Student: An exposed phenylalanine on a loop marks this site on our target, a short-chain dehydrogenase/reductase (SDR) from the Terrabacteria group.

The target is: MDFAGKTALVTGSGAIGGLGHATARVLAAQGADLILTGTDPERGAQVVRDLTSGETTGTVRFVTADVTDPAAVQRLAEDAGAVDILINNASVMTFAPTTEQDLASYDASFAVNVRAPFLLTAQLAPKMAASGGGSIVNVSSTAAGLGMPGMAVYGATKTALESLTRTWAAEFASSGVRVNAVAPGPMRTSKVVAAMGPDMGGMGLTTALKRTADPDEVAHVVAFLAGDRAGYVTGAVVAADGGRTAI

Our starting minibinder is: GRRVSFASDGVDRDAFDRVLERVERLIDSGDDSPATLEEIALHMAALVMYLMFHPDPEEADQALDLAAKLRAEKGFTVVFDDDDGRLVRRRRR

Computed backbone of the complex, before any changes:
């Protein structure tokens, strides 16, 4: 089991059917102890029950935190302690023309997508270093590299996170802490499938593979970067997008 | 290898338009119940996710018009996250 004896904090993991849930499931199946987090304790309890309903060997616990609040982020980092793996997956998107973007949603997007990873990394990377190293995986998006009307704030936050990925890789390399990002393409998350159907309106047809991904397919890339088999990979932004950005 | 789910009968060419029309009807209904607001948020999230990976300028304009209508008529901004789509009331300054 690749993650036996490892503890992972996975943000944005408090609901069934998204990438955070899938990543937690892949890590738990490989023996990891998990700290999950989200804003709703009832939904978080459902994720814990799902992950512990099978034959898992690690512990799973859920911490309620609103990561738009820097004090809540600090408390989350203190509660988590010396983790081996940090997955910065929590993300929000606002959708508006630049000329009509409200500042509250602008600020919330940067608070969740950029500042929360920044504060968690600042608090947890030194603890990882003191424990002999670790791995940080930041979840970006192919949207960071594509100009799309209505997504100015979202694209900017993901580009900022990719820039931080490179800087943190350089800063923490001597401490044995690797830092990478995954940029997912279109995934069949439960809520989008519920709204648009199983083909998601043909969303995957712009990819080279001509299909959308099961979230597990992307979660396996996250787990690879998090694990010791990626020991020479740091500072990378890895596209897991069916070739969308290659064509 | 051909994929059964998308190339043969799995492409719903009308999905974007159907979701767009549904959101507009929900906004126009005047129903501000938590269940209806959640449905609006979910379907707006789906439109935005579609456009992120299948961009089209005219469809983007239509989705932006719905977002503007939601803000102007109901005072909400939609925030999309991995846990859910949700509506956030626009705060007065």
């Amino acid at each position: 089991m690749d993650f036996a004896g490892k503890t992972a904090l996975v943000t944005g993991s408090g609901a069934i059917g998204g990438l955070g849930h899938a990543t937690a499931r892949v890590l738990a199946a490989q023996g990891a102890d998990l700290i999950l987090t989200g804003t709703d304790p009832e939904r978080g309890a459902q994720v814990v029950r799902d992950l512990t309903s099978g034959e898992t060997t690690g512990t799973v616990r859920f911490v309620t935190a609103d990561v738009t609040d820097p004090a809540a982020v600090q408390r989350l980092a203190e509660d988590a302690g010396a983790v081996d793996i940090l997955i910065n997956n929590a993300s929000v998107m606002t959708f508006a023309p630049t000329t009509e973007q409200d500042l509250a949603s602008y600020d919330a997007s940067f608070a969740v997508n950029v500042r929360a990873p920044f504060l968690l990394t600042a608090q947890l990377a030194p603890k990882m270093a003191a424990s002999g190293g670790g791995s940080i995986v930041n979840v970006s998006s192919t949207a960071a590299g594509l100009g799309m009307p209505g997504m100015a704030v979202y694209g900017a936050t993901k580009t900022a996170l990719e820039s931080l990925t490179r800087t943190w890789a350089a800063e923490f390399a001597s401490s044995g802490v690797r830092v990478n990002a995954v940029a997912p393409g279109p995934m069949r998350t439960s809520k989008v499938v519920a709204a648009m159907g199983p083909d998601m309106g043909g969303m995957g047809l712009t990819t080279a593979l001509k299909r959308t991904a099961d979230p597990d397919e992307v979660a396996h890339v996250v787990a690879f970067l998090a694990g010791d088999r990626a020991g020479y990979v740091t500072g990378a932004v890895v596209a897991a997008d069916g070739g969308r950005t290659a064509i | 290898g051909r994929r059964v789910s998308f190339a043969s009968d799995g492409v719903d060419r009308d999905a974007f338009d159907r979701v767009l029309e549904r959101v507009e009807r929900l906004i126009d209904s005047g129903d501000d119940s938590p269940a209806t607001l959640e449905e609006i948020a979910l379907h707006m999230a789906a439109l935005v996710m579609y456009l992120m990976f299948h961009p089209d300028p005219e469809e983007a304009d239509q989705a932006l018009d719905l977002a503007a209508k939601l803000r102007a008529e109901k005072g909400f901004t939609v925030v999309f996250d991995d846990d859910d789509g949700r509506l956030v009331r626009r705060r007065r300054r």

Tutor: That residue is the target's Phe95. No affinity measurements support what follows; structures and outcomes alike are predictions. Each mutant is built on the current lead and replaces it only by outperforming it.

Student: Will Arg3Glu, Ala46Leu, Leu51Met and Asp82Asn let the binder engage the target more strongly?

Tutor: No, less strongly, by prediction. Binder Asn82 gains hydrogen bonds to the target's Asn89 and Ser91 backbone, but contacts with target Met196, Asp199 and Leu205 are lost elsewhere. No single swap can be blamed.

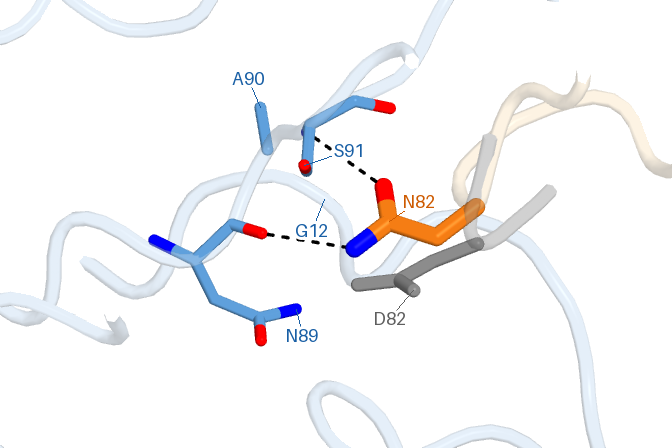
Asp82Asn near target Asn89 and Ser91, with the old side chain gray, the new orange and target residues blue. Dashes in these pictures mark polar contacts in a single prediction; the discussion ignores those that don't recur across predictions.

Student: Does Leu47His weaken the interaction?

Tutor: Yes, the predicted weakening is large. The leucine in helix 2 grazes target Met196, while histidine makes no steady contact. A polar ring may disturb the helix's hydrophobic packing.

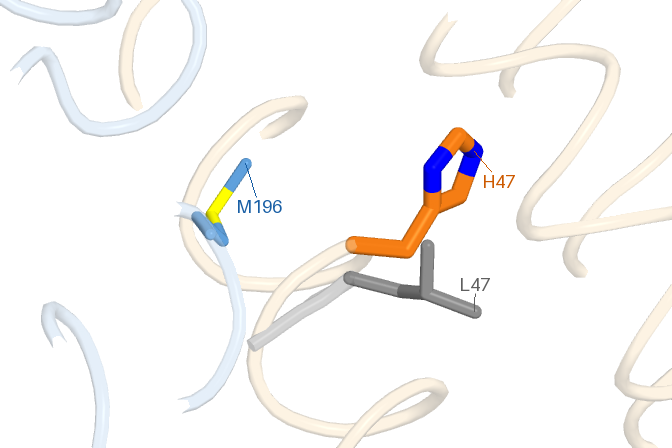
Leu47His beside target Met196.

Student: Do Val11His, His43Tyr, Ala46Leu and Ala67Ile improve binding?

Tutor: No, a large predicted regression. The original residues lie by target Leu205, Ala195, Met196 and Phe95, respectively. Every replacement is bigger, so crowding is possible, but the mutant has no reliable placement to interpret.

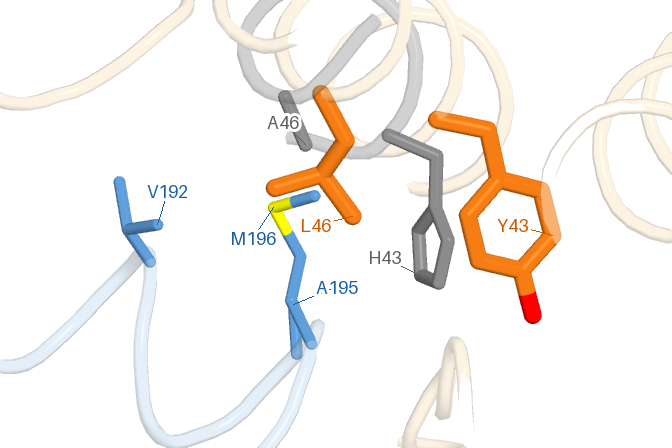
Ala46Leu and His43Tyr near target Val192, Ala195 and Met196.

Student: Say what Phe80Ile does to the interaction.

Tutor: It tightens the modelled interaction, and becomes the current lead. Both residues, in strand 1, touch target Met93 and pair with its backbone. Isoleucine suits strands and may steady that pairing; nearby, binder Asp82 gains a hydrogen bond to target Ser91.

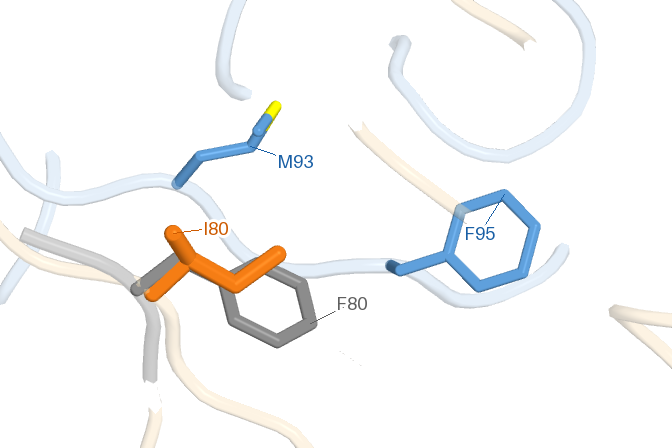
Phe80Ile with target Met93 and Phe95.

Student: Do Arg18Gln, Phe53Leu and Ile80Leu cost us any binding?

Tutor: Yes, much predicted binding is lost, and the binder shifts position. Binder residue 53 gives up target Gly185 and a backbone hydrogen bond to Thr206, bonding to Arg244 instead. Position 80 keeps its pairing and 18 stays clear of the target, so 53 is a suspect, though unproven.

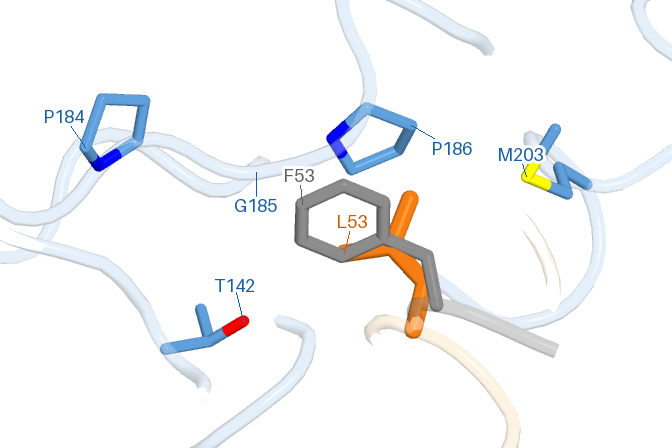
Phe53Leu near target Gly185, Pro186 and Met203.

Student: Will Met49Gln, Leu64Phe, Val79Leu and Asp82Met strengthen engagement?

Tutor: Yes, binding is predicted to strengthen, and all four enter the current lead. In helix 3, binder Phe64 extends leucine's coverage of target Phe95, Ala96 and Pro97 to Pro149 and Gly150. Binder Leu79 and Met82 both rest against target Val92, while Gln49 trades target Val192 for Met203. Broader nonpolar packing probably helps, but the credit is shared.

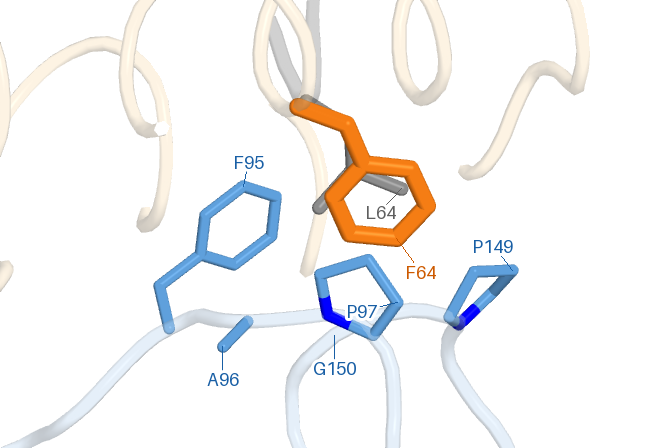
Leu64Phe against target Phe95, Pro97, Pro149 and Gly150.

Student: Do His43Ile, Met52Thr, Ile80Val and Val88Phe weaken the interaction?

Tutor: Yes, it is predicted to weaken. Binder Met52 reaches target Met151 and Tyr154, whereas the short threonine meets only Ala143, perhaps leaving a hollow. Binder Ile43 also nearly loses target Ala195, although Phe88 gains packing against target Val92.

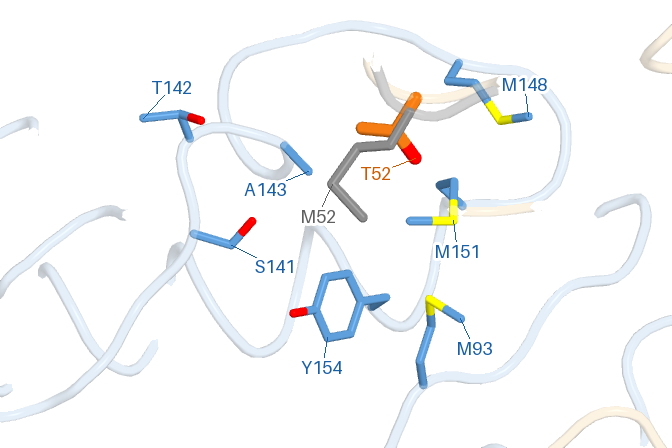
Met52Thr among target Ala143, Met151 and Tyr154.

Student: Are Leu42Thr, Met52Phe and Phe53Glu an improvement?

Tutor: Yes, a predicted improvement, so the current lead takes all three. Binder Phe52 leaves target Met151 and Tyr154 for Thr142, Ala143, Leu146 and Met148. Binder Glu53 retains target Pro186 and Met203, hydrogen-bonds to Thr206 and forms a salt bridge with Arg244. Binder Thr42 still touches target Lys191. A ring in a mostly nonpolar hollow and an acid beside arginine both make sense, though neither is tested alone.

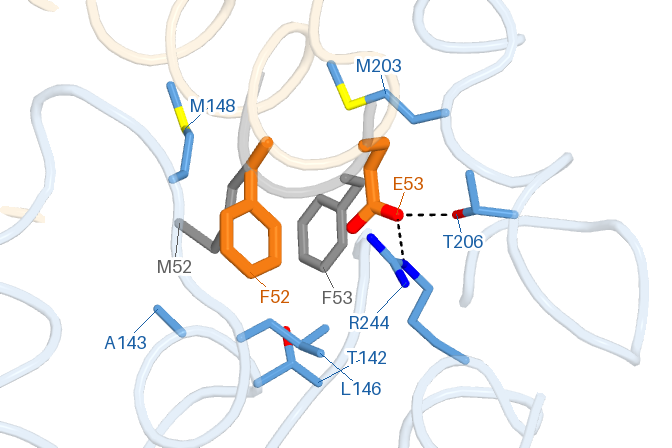
Met52Phe and Phe53Glu with target Leu146, Met148, Thr206 and Arg244.

Student: Say what Leu51Phe does to the interaction.

Tutor: It loosens the modelled interaction greatly. The leucine sits against target Met148; the ring meets Phe95 and Pro149 instead. Binder residues 52 and 53 each lose a contact with target Arg244, suggesting that the bulk displaces the end of helix 2.

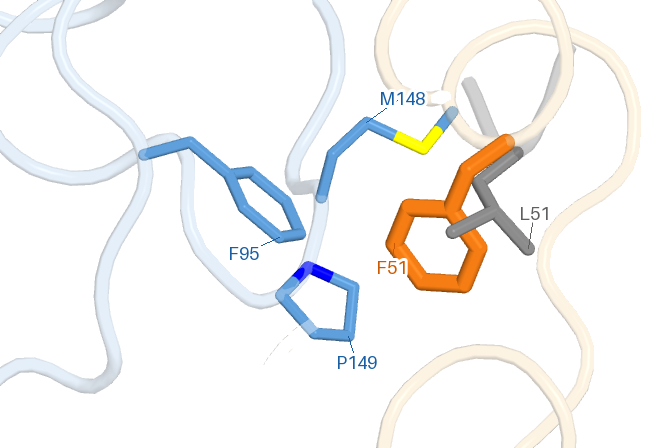
Leu51Phe near target Phe95, Met148 and Pro149.

Student: Does Gly10Arg cost us anything?

Tutor: No, predicted binding holds, and the current lead stays. Either loop residue only brushes target Gly202 and Leu205, so the arginine probably remains mostly in solvent.

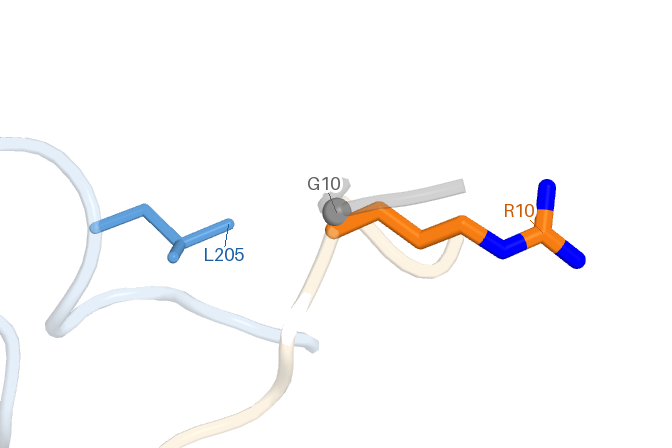
Gly10Arg near target Leu205.

Student: Will Phe52Tyr, Phe64Leu, Leu79Val and Arg86Gly make the binder engage more strongly?

Tutor: No, far less strongly in the prediction. Binder Tyr52 exchanges target Thr142 for Met151, and its hydroxyl may suit that hollow poorly. Binder Leu64 no longer reaches target Gly150, Val79 keeps leucine's partners, and removing Arg86 removes a salt bridge to target Asp40. Several losses may add up.

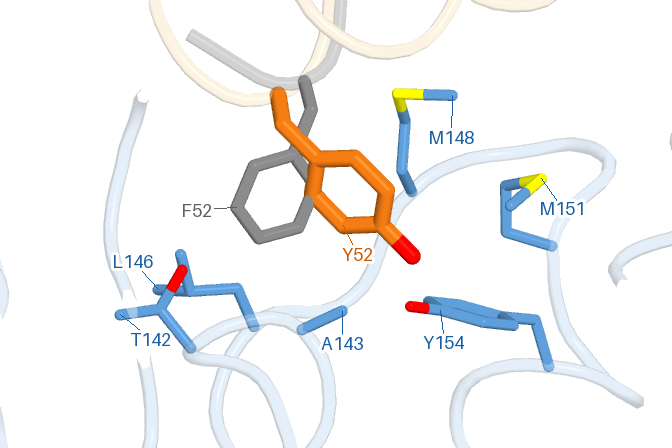
Phe52Tyr among target Thr142, Leu146, Met148 and Met151.

Student: Does Ala67His weaken the interaction?

Tutor: Yes, it is expected to weaken considerably. Both residues merely skim target Phe95, but binder Phe64 loses target Pro149 and binder Phe52 loses its backbone bond to target Arg244. Helix 3 may lack room for the larger side chain.

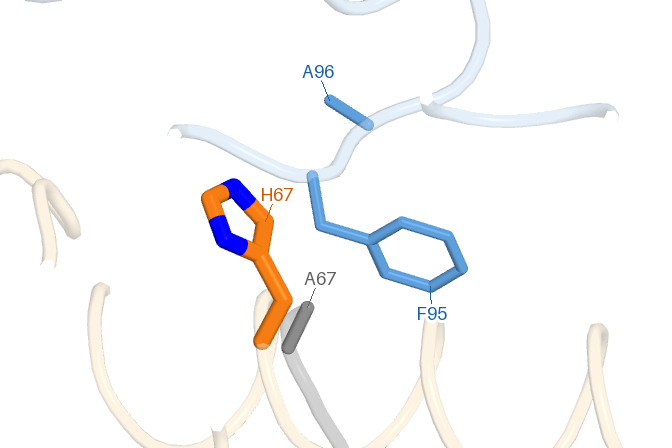
Ala67His beside target Phe95 and Ala96.

Student: Do Gln49Met, Tyr50Ile and Phe52Leu represent an improvement?

Tutor: No, a predicted regression. Binder Met49 adds target Val192, and Ile50 retains target Met196. However, binder Leu52 gains target Met151 while losing Thr142, Leu146 and the Arg244 bond, so it may fill the hollow less well.

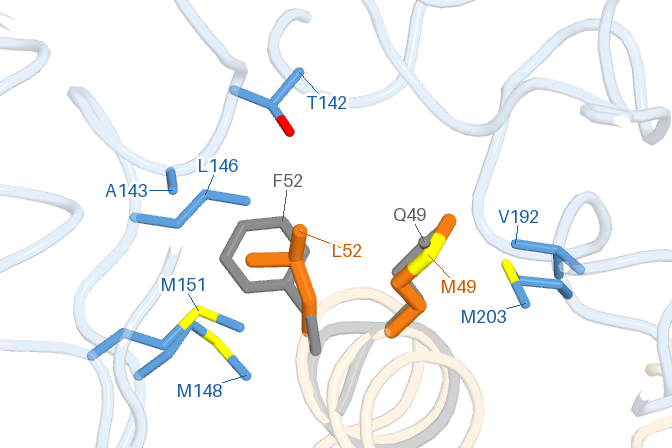
Phe52Leu and Gln49Met with target Leu146, Met148, Val192 and Met203.

Student: Say what Ala15Gln does to the interaction.

Tutor: Nothing notable; the predicted interaction holds, so the swap is not kept. Alanine in helix 1 hardly reaches target Met196, while glutamine touches it and bonds to its backbone. An exposed hydrogen bond may simply replace one to water.

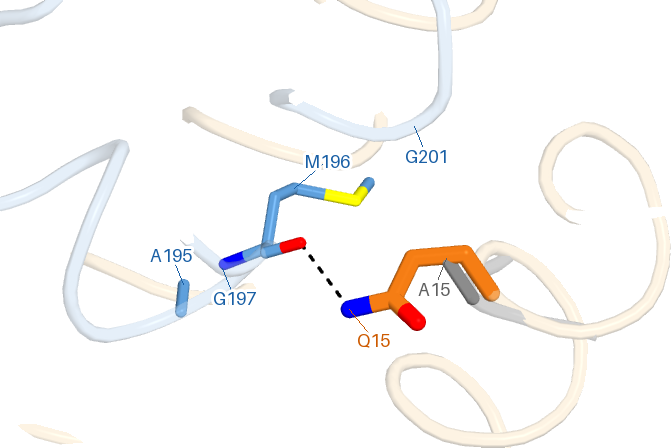
Ala15Gln near target Met196 and Gly201.

Student: Do His43Phe, Phe52Leu, Ile80Val and Arg86Gln cost us binding?

Tutor: Yes, predicted binding falls. Binder positions 43 and 80 keep their partners, but Leu52 again loses target Thr142 and Arg244, and Gln86 cannot form the salt bridge to target Asp40. Either loss could matter.

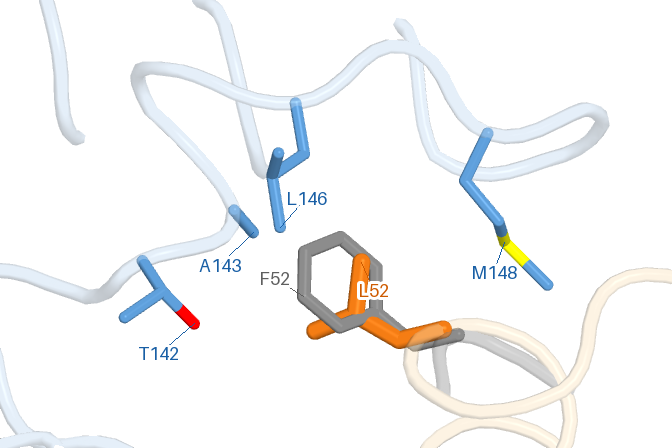
Phe52Leu among target Thr142, Ala143, Leu146 and Met148.

Student: Will Ala63Val, Thr77Gln and Asp83Arg give stronger engagement?

Tutor: No, it is predicted to be much weaker. Binder Asp83 bonds to the backbone of target Ser13, Gly14 and Ala15, a glycine-rich loop whose amides suit a carboxylate. Arginine bonds to target Asn89 and Ser140 instead, close to the likewise positive Lys158. That looks costly, though binder Gln77 also loses threonine's bond to target Ser105. Binder Val63 stays against target Phe95.

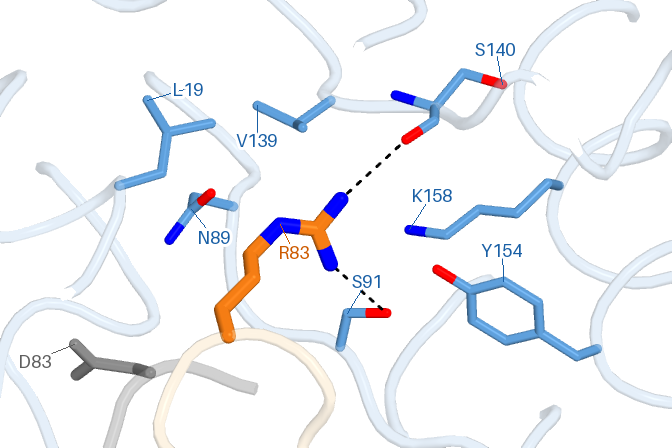
Asp83Arg near target Asn89, Ser140 and Lys158, with the old binder laid onto the new pose.

Student: Does His54Phe weaken the interaction?

Tutor: No, the modelled interaction is essentially unaffected. This loop position gives up a hydrogen bond to the target's Gly202 backbone and adds packing against Met203 and Thr206, apparently an even trade. Histidine stays.

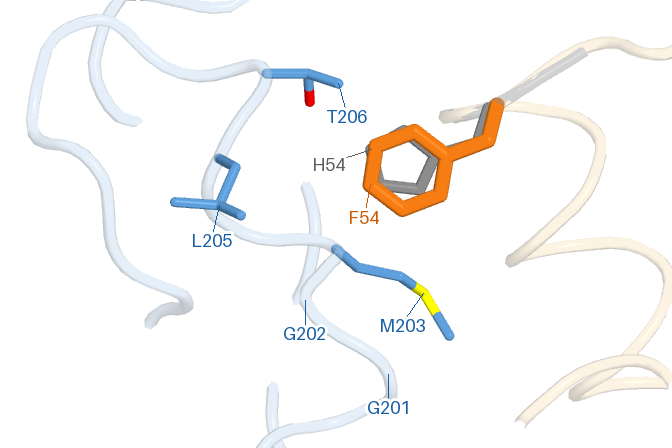
His54Phe near target Gly202, Met203 and Thr206.

Student: Which design is best overall?

Tutor: The current lead, carrying Leu42Thr, Met49Gln, Met52Phe, Phe53Glu, Leu64Phe, Val79Leu, Phe80Ile and Asp82Met. It is predicted to bind far better than the start, with a confidently modelled interface.

Its sequence is: GRRVSFASDGVDRDAFDRVLERVERLIDSGDDSPATLEEIATHMAALVQYLFEHPDPEEADQAFDLAAKLRAEKGFTVLIDMDDGRLVRRRRR

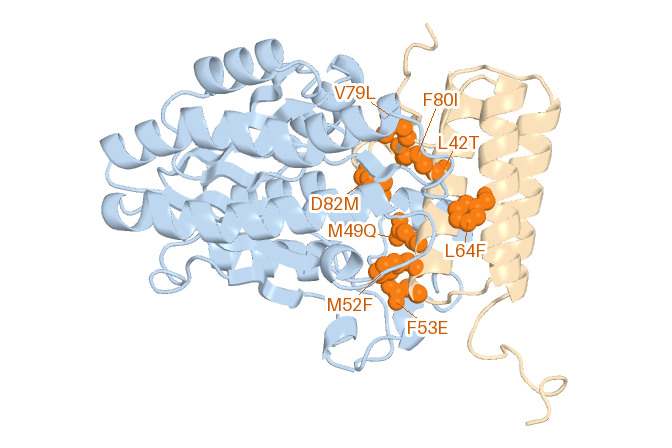
The whole final complex, with the target pale blue, the binder pale orange and side chains that differ from the start as orange spheres.

Student: What does this target want from a binder?

Tutor: The predictions favor phenylalanine at binder 52, in the hollow by target Leu146 and Met148, and an acid at binder 53, facing target Arg244. They favor an aromatic ring at binder 64, over the target's Phe95 loop, and aliphatic residues at binder 79, 80 and 82, where the chains pair backbones. Among these, only Ile80's benefit is shown alone. They also support keeping binder Asp83 at the glycine-rich loop and Arg86 beside target Asp40.

Binder positions 10, 15 and 54 tolerate the swaps tried. The predictions clearly disfavor histidine at binder 47 or 67 and phenylalanine at 51, and, less certainly, smaller side chains or tyrosine at 52 and a positive charge at 83.